The starting design was a nanobody of 119 residues, modelled against holo-[acyl-carrier-protein] synthase from Betaproteobacteria. It sat with its CDR3 along a strand of the target and its framework against a helix.

Target sequence: MIFGIGTDAIEIARIEAAVTRHGERFIARILGPRERAVHARRAAQSRTRGTMYLATRFAGKEAIAKAIGLGMNAPMHWHAAEIVNTDSGKPEVVADSGLGAFLAERGLRLHVSVSDSETLALAYAVAEAV

Starting nanobody: QVQLVESGGGLVQAGGSLRLSCAASGSIFGVINMGWYRQAPGKQRELVAAISSGGNTNYADSVKGRFTISRDNAKNTVYLQMNSLKPGDTAVYYCNLVKEVGNILLAYWGQGTQVTVSS

Predicted complex (target, then binder):
Amino acid sequence: MIFGIGTDAIEIARIEAAVTRHGERFIARILGPRERAVHARRAAQSRTRGTMYLATRFAGKEAIAKAIGLGMNAPMHWHAAEIVNTDSGKPEVVADSGLGAFLAERGLRLHVSVSDSETLALAYAVAEAV
Amino acid sequence: QVQLVESGGGLVQAGGSLRLSCAASGSIFGVINMGWYRQAPGKQRELVAAISSGGNTNYADSVKGRFTISRDNAKNTVYLQMNSLKPGDTAVYYCNLVKEVGNILLAYWGQGTQVTVSS
Repeated sequence: MIFGIGTDAIEIARIEAAVTRHGERFIARILGPRERAVHARRAAQSRTRGTMYLATRFAGKEAIAKAIGLGMNAPMHWHAAEIVNTDSGKPEVVADSGLGAFLAERGLRLHVSVSDSETLALAYAVAEAV
Repeated sequence: QVQLVESGGGLVQAGGSLRLSCAASGSIFGVINMGWYRQAPGKQRELVAAISSGGNTNYADSVKGRFTISRDNAKNTVYLQMNSLKPGDTAVYYCNLVKEVGNILLAYWGQGTQVTVSS
């Protein structure tokens, strides 16, 4: 049963502008420690790959926030959910204790998909009641 | 619940070695990843090394060739062998574990152990 869905789209240029203005502070605000490790590798390949990674996680967390009905309100926040790829390349959500408790109390599983183009990052999230 | 206990930190001269240990106890079924992160004063917490349940390892570029992560499956313990230590390696080192509980991936953190490298 679907509890909720969320989508988000963000212009990559807006993310680039935020990184230019705020630097590492912005990146660290959005990305948790696992995501920062991946971001560092992507950014070492090119600035564009780093920015695209950041944009997809920004959009992904907004989509998750909508799917669970909280927005960016506790227990949902930027580091509460980390979007990481498994060995298969499928994105998975790693939750902190606060978000984890919220999901468990409601019997929810999160699904997330992210995509990007030259100009947009897109995310789609489903909260599945199990 | 999962409890993570770090040990092995301390003061060491540049060029020296330390071995960190992190023992996981409690509800440890479904662990998919364990690793080490570090945080220096005024800096963000960053990956040092991680090891999956399948044995795949991942290292920060700054520690490759100097640090080695390993896992003792029988003891549910992960180790970080740190060789050729530099003053820039000075930080609090945190153990981290991710496990599957039901249909949710949960992250757990240790309290941290201080590593200080003097020049």

Structures and outcomes alike were computed, with each effect resting on a prediction of the interface and none on measurement. Numbering is sequential along each chain, with no antibody scheme applied.

In the binder's CDR3, Leu105 and Ala107 made backbone hydrogen bonds with the target's Ala95, while Val98 and Leu105 rested on the neighbouring Val94. The binder's Asn96 hydrogen-bonded to Arg34, its Asn103 lay against Arg109, and its Ile104 met the target's Leu103 and Ala104. From the framework, Tyr37 and Trp109 covered the target's Pro33, Leu47 touched Ala37, and Gln44 lay against Ala28 and Arg36.

The first mutant had isoleucine in place of Leu105, and the bottom line was improved predicted binding. Isoleucine kept the contact with the target's Val94 and the backbone bond to Ala95, and it also reached Glu92. Side chains branched at the beta carbon favor extended backbones, which may have suited a residue lying along a strand. This mutant became the running best.

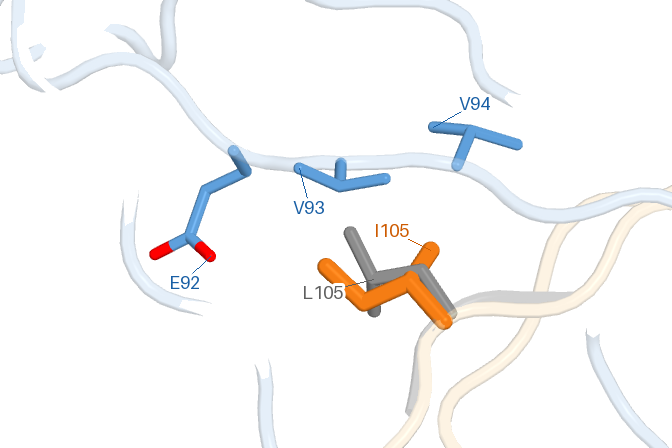
Isoleucine in place of Leu105 near the target's Glu92, Val93 and Val94, with the old side chain gray, the new one orange and target residues blue. Throughout, dashed lines are the polar contacts of just the one model drawn; the text goes by what most predictions agree on, which may be fewer bonds.

Glutamate in place of the binder's Asn96 was evaluated next, and the predicted effect on binding was strongly unfavorable. The hydrogen bond to the target's Arg34 became a salt bridge, which looked attractive on paper. The contacts did not explain the loss, though the longer side chain may have fitted poorly.

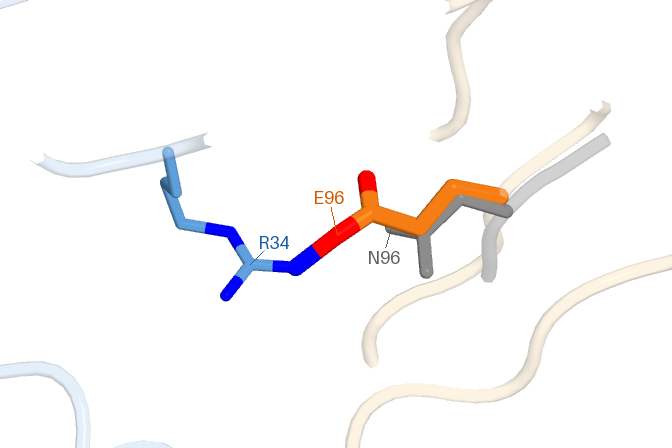
Glutamate in place of the binder's Asn96, beside the target's Arg34.

In this binder, glutamate in place of Ile105 sharply reduced predicted binding, and the mutant could not be placed reliably on the target. Isoleucine had lain against the target's Val94 and Glu92, so a carboxylate here probably sacrificed nonpolar contact while bringing like charges together.

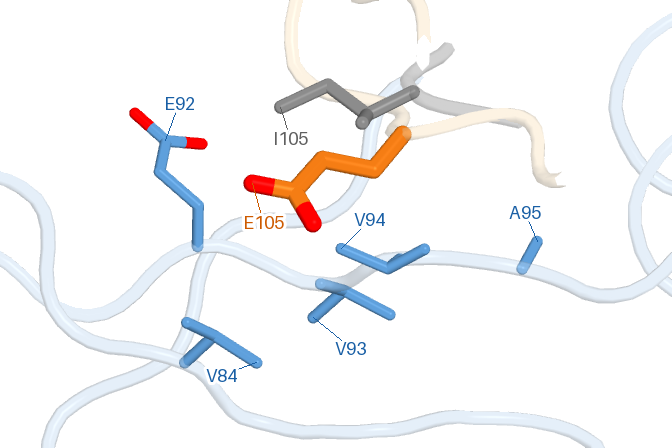
Glutamate in place of Ile105, laid onto the earlier pose near the target's Glu92, Val94 and Ala95.

With glutamate in place of Asn58 and serine in place of Ala107, the nanobody was predicted to be a superior binder. Position 58, in CDR2, had made no steady contact and now formed a salt bridge with the target's Arg41. Ser107 kept the backbone bond to Ala95 and added a hydrogen bond to Arg34. Either mutation could have supplied the gain, and both entered the running best.

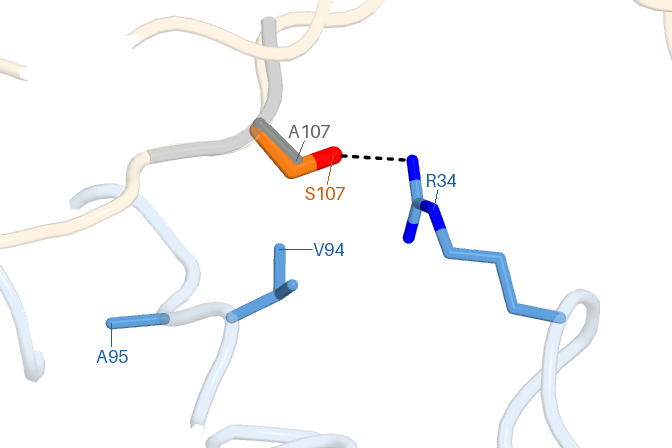
Serine in place of Ala107, with the target's Arg34, Val94 and Ala95.

Following the introduction of aspartate in place of Asn103, tryptophan in place of Ile104 and leucine in place of Ser107, the modelled complex was far less stable. No dependable binding geometry emerged. Leucine could not replace serine's side-chain bond to the target's Arg34, and tryptophan may have crowded its Leu103 and Ala104, but the mutations could not be judged separately.

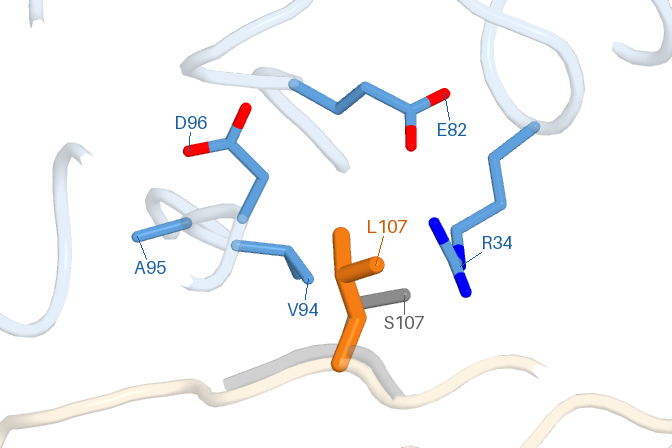
Leucine in place of Ser107, laid onto the earlier pose near the target's Arg34, Val94 and Ala95.

For glutamate in place of Asn96 together with tyrosine in place of Leu106, the bottom line was much poorer predicted binding. The pose was uncertain, so the fate of Leu106's contact with the target's Ala95 was unknown. Glutamate at 96 had already been costly alone, leaving little to conclude about tyrosine.

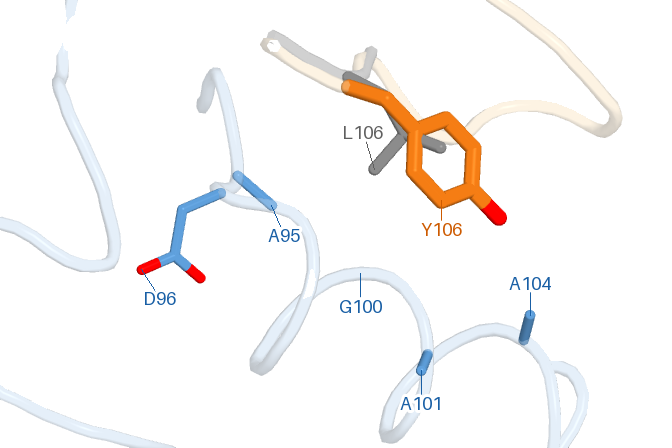
Tyrosine in place of Leu106, near the target's Ala95, Gly100 and Ala104.

A mutant with glutamate in place of Val98 and lysine in place of both Asn103 and Ser107 was evaluated, and the computed call was strongly unfavorable. Glu98 formed a salt bridge with the target's Arg34, Lys107 formed one with Glu82, and the binder's Ser52 and Asn56 gained hydrogen bonds to Asp87. However, Asn96 and position 107 lost their hydrogen bonds to Arg34, Leu106 shifted from Ala95 to Gly100, and Lys103 stayed against Arg109 without asparagine's contact to Val130. The new charge pairs apparently did not pay for the rearrangement.

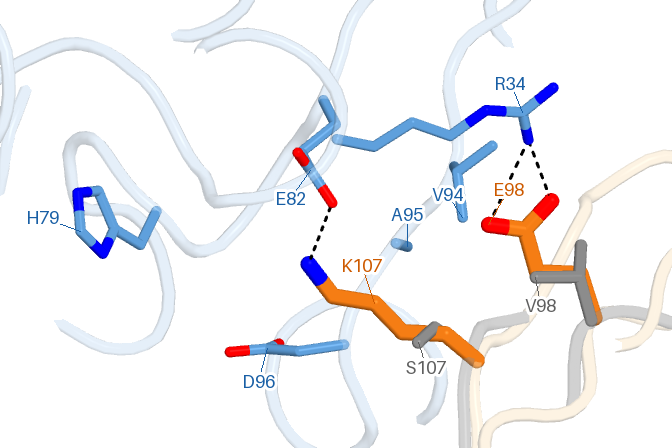
Lysine in place of Ser107 and glutamate in place of Val98, near the target's Arg34, Glu82 and Val94.

Tryptophan in place of both Val98 and Ser107 greatly reduced predicted binding and left the nanobody without a well-defined position. The original small side chains had met the target's Val94 and Arg34, respectively. Two indole rings may have been too bulky to let CDR3 lie against the strand.

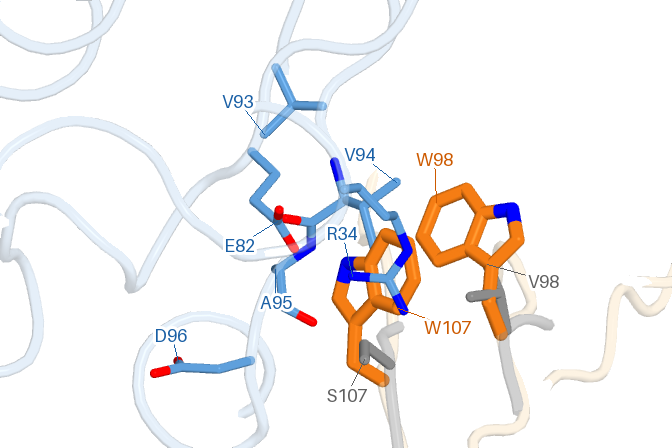
Tryptophan in place of Ser107 and Val98, laid onto the earlier pose near the target's Arg34, Val94 and Ala95.

With leucine in place of Glu58, aspartate in place of Asn96 and phenylalanine in place of Asn103, the model described a superior binder. Leu58 traded the salt bridge with the target's Arg41 for simple packing. Asp96 both lay against Arg34 and formed a salt bridge with it, and the binder's Tyr37, Val98 and Trp109 also closed around that arginine. Phe103 kept the contacts with Arg109 and Val130 and spread onto the target's Ala104, Gly107 and Leu108.

An aromatic ring plausibly suited that largely nonpolar patch, and aspartate may have offered charge without glutamate's extra length. Neither was tested alone, and all three mutations passed into the running best.

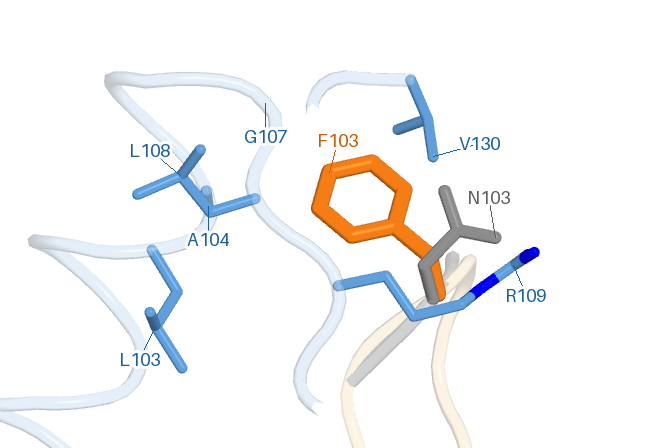
Phenylalanine in place of Asn103, among the target's Ala104, Gly107, Leu108, Arg109 and Val130.

Following a change to leucine in place of Ile32, arginine in place of Ser52 and proline in place of Asp96, the complex was predicted to be far less stable. Its arrangement could not be established. Ile32, in CDR1, had made no steady contact, but Ser52 had hydrogen-bonded to the target's Asp87, where arginine may have been too long. Proline removed the charge facing Arg34 and could also have distorted the base of CDR3.

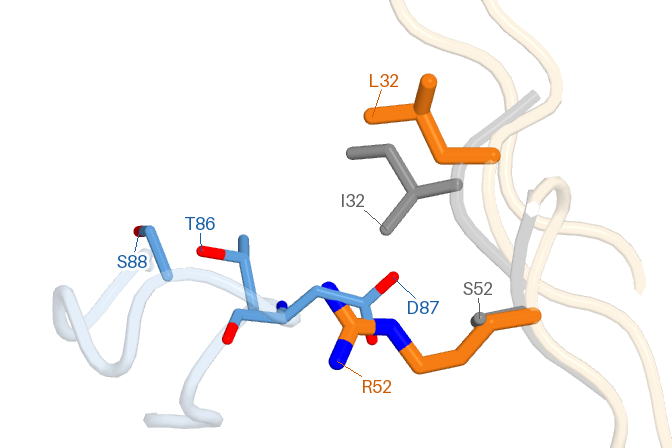
Arginine in place of Ser52 and leucine in place of Ile32, laid onto the earlier pose with the target's Thr86, Asp87 and Ser88.

The bottom line on arginine in place of Phe103, aspartate in place of Ser107 and isoleucine in place of Tyr108 was much poorer computed binding. Arg103 retained only the target's Arg109 and Val130. Asp107 formed a salt bridge with Arg34 but sat close to the like-charged Glu82. Position 108 lost its glancing contact with Arg34, and the binder's Trp109 also parted from that residue. Lost packing and charge repulsion may both have contributed.

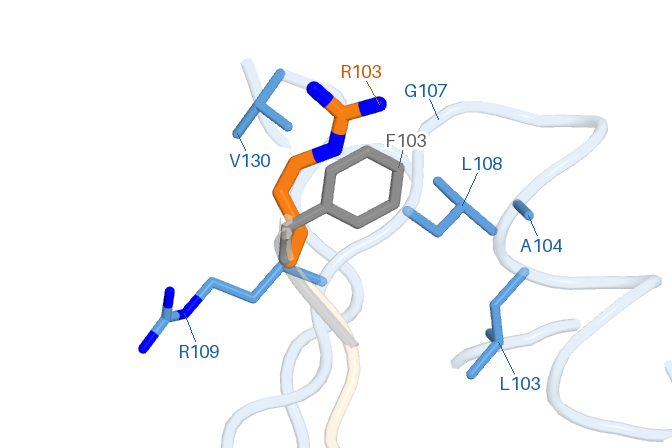
Arginine in place of Phe103, near the target's Ala104, Leu108, Arg109 and Val130.

Glutamine in place of both Ile32 and Phe103, with asparagine in place of Ile105, was evaluated and predicted to be unfavorable for binding. Position 32 still made no steady contact. Gln103 gave up the target's Ala104, Gly107 and Leu108, and the binder's Leu106 left Ala95. Asn105 kept its contact with Val94 and its backbone bond, and hydrogen-bonded to Glu92, but this seemed insufficient to offset the lost nonpolar contact.

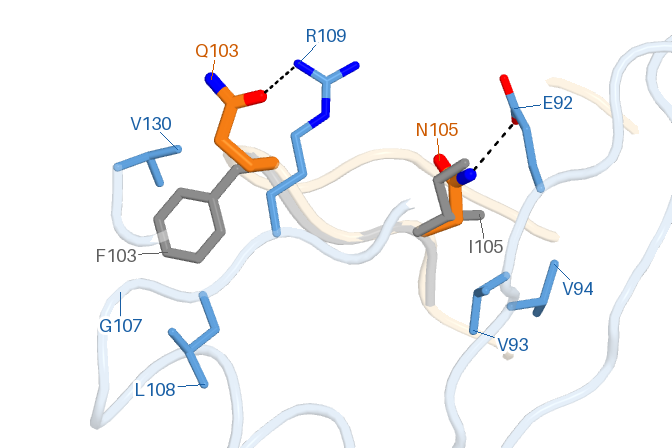
Glutamine in place of Phe103 and asparagine in place of Ile105, near the target's Glu92, Val94, Arg109 and Val130.

In this binder, asparagine in place of Leu58 and alanine in place of Ser107 did not appreciably alter predicted binding. Asn58 hydrogen-bonded to the target's Arg41, while Ala107 lost the bond to Arg34 and kept the backbone bond to Ala95. Unless the effects cancelled, serine's hydroxyl mattered little in this background. The running best was unchanged.

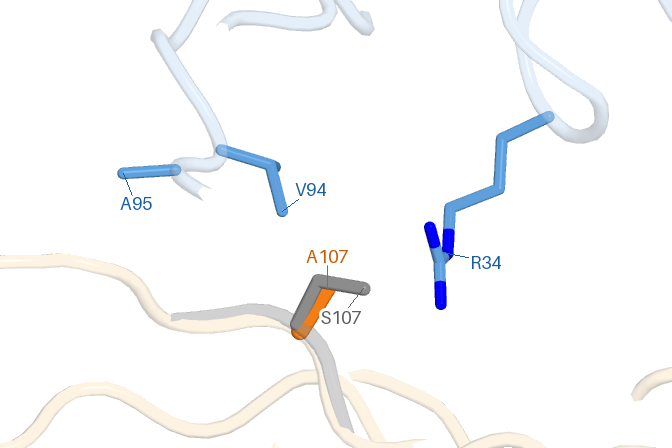
Alanine in place of Ser107, with the target's Arg34, Val94 and Ala95.

With threonine in place of Leu58, the nanobody was expected to be a roughly equivalent binder. Threonine only grazed the target's Arg41, suggesting that leucine's packing there contributed little. Leucine was retained.

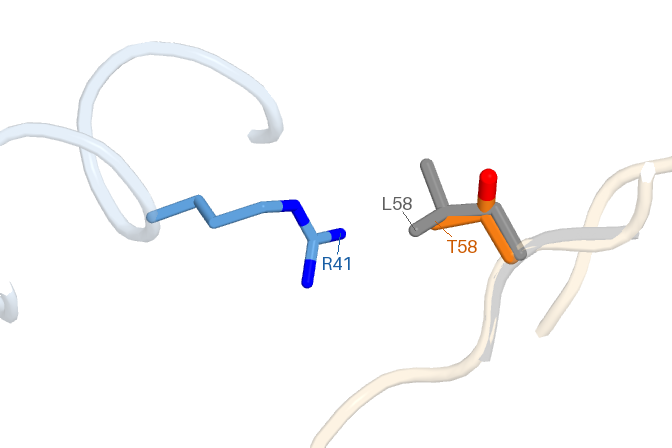
Threonine in place of Leu58, beside the target's Arg41.

Following the introduction of asparagine in place of Phe103, valine in place of Ile104 and leucine in place of Ile105, the computed complex was far less stable. Asn103 touched only the target's Arg109 and Val130, and the shorter Val104 kept Leu103 but lost Ala104. Leu105 made the same contacts as isoleucine, although the first mutant had favored isoleucine. Thinner packing along CDR3 was a likely cause.

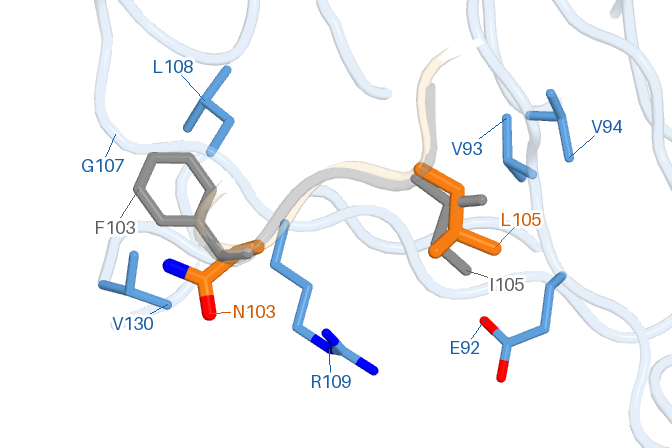
Asparagine in place of Phe103 and leucine in place of Ile105, near the target's Glu92, Val94, Arg109 and Val130.

For isoleucine in place of Asp96, tryptophan in place of Leu97 and glycine in place of Val98, the bottom line was much poorer predicted binding. The model settled on no trustworthy placement. The mutations removed the acid paired with the target's Arg34, added bulk where leucine had only brushed it, and deleted the side chain covering Arg34 and Val94. Any of these could have been responsible.

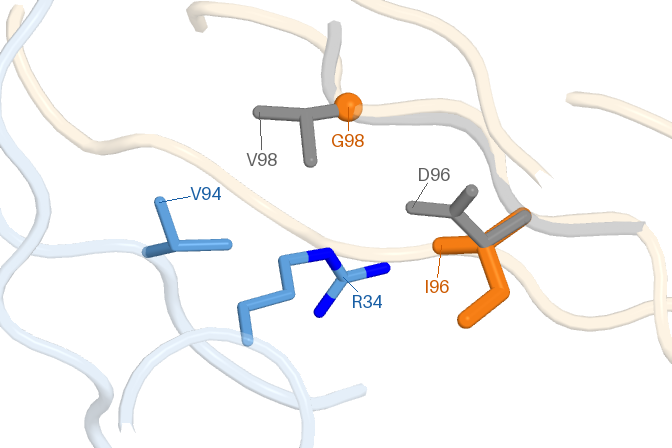
Glycine in place of Val98 and isoleucine in place of Asp96, laid onto the earlier pose near the target's Arg34 and Val94.

The best design overall was the ninth mutant, which differed from the start by Leu58, Asp96, Phe103, Ile105 and Ser107. Its interface was modelled with confidence, and its predicted binding was far better than that of the starting nanobody.

Final nanobody: QVQLVESGGGLVQAGGSLRLSCAASGSIFGVINMGWYRQAPGKQRELVAAISSGGNTLYADSVKGRFTISRDNAKNTVYLQMNSLKPGDTAVYYCDLVKEVGFIILSYWGQGTQVTVSS

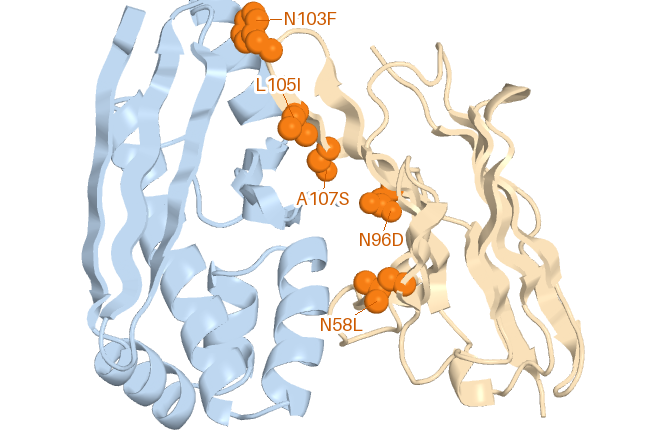
The final complex, with the target pale blue, the binder pale orange and side chains that differ from the start shown as orange spheres.

Taken together, the predictions favored a CDR3 whose backbone bonded to the target's Ala95 through positions 105 and 107, with isoleucine at 105 and a small serine or alanine at 107. They favored nonpolar side chains nearby: Val98 on the target's Val94, Ile104 on its Leu103 and Ala104, and Phe103 across the patch formed by Ala104, Gly107, Leu108, Arg109 and Val130. The target's Arg34 was best served by the short acid Asp96, surrounded by Val98 and the framework's Tyr37 and Trp109, while position 58 tolerated several side chains.

The predictions argued against glutamate at binder positions 96 or 105, each costly alone. On the less direct evidence of combined mutations, they also disfavored bulk or charge at 98 and 107, and replacing Phe103 with a polar residue. A new salt bridge was, by itself, a poor guide to predicted binding.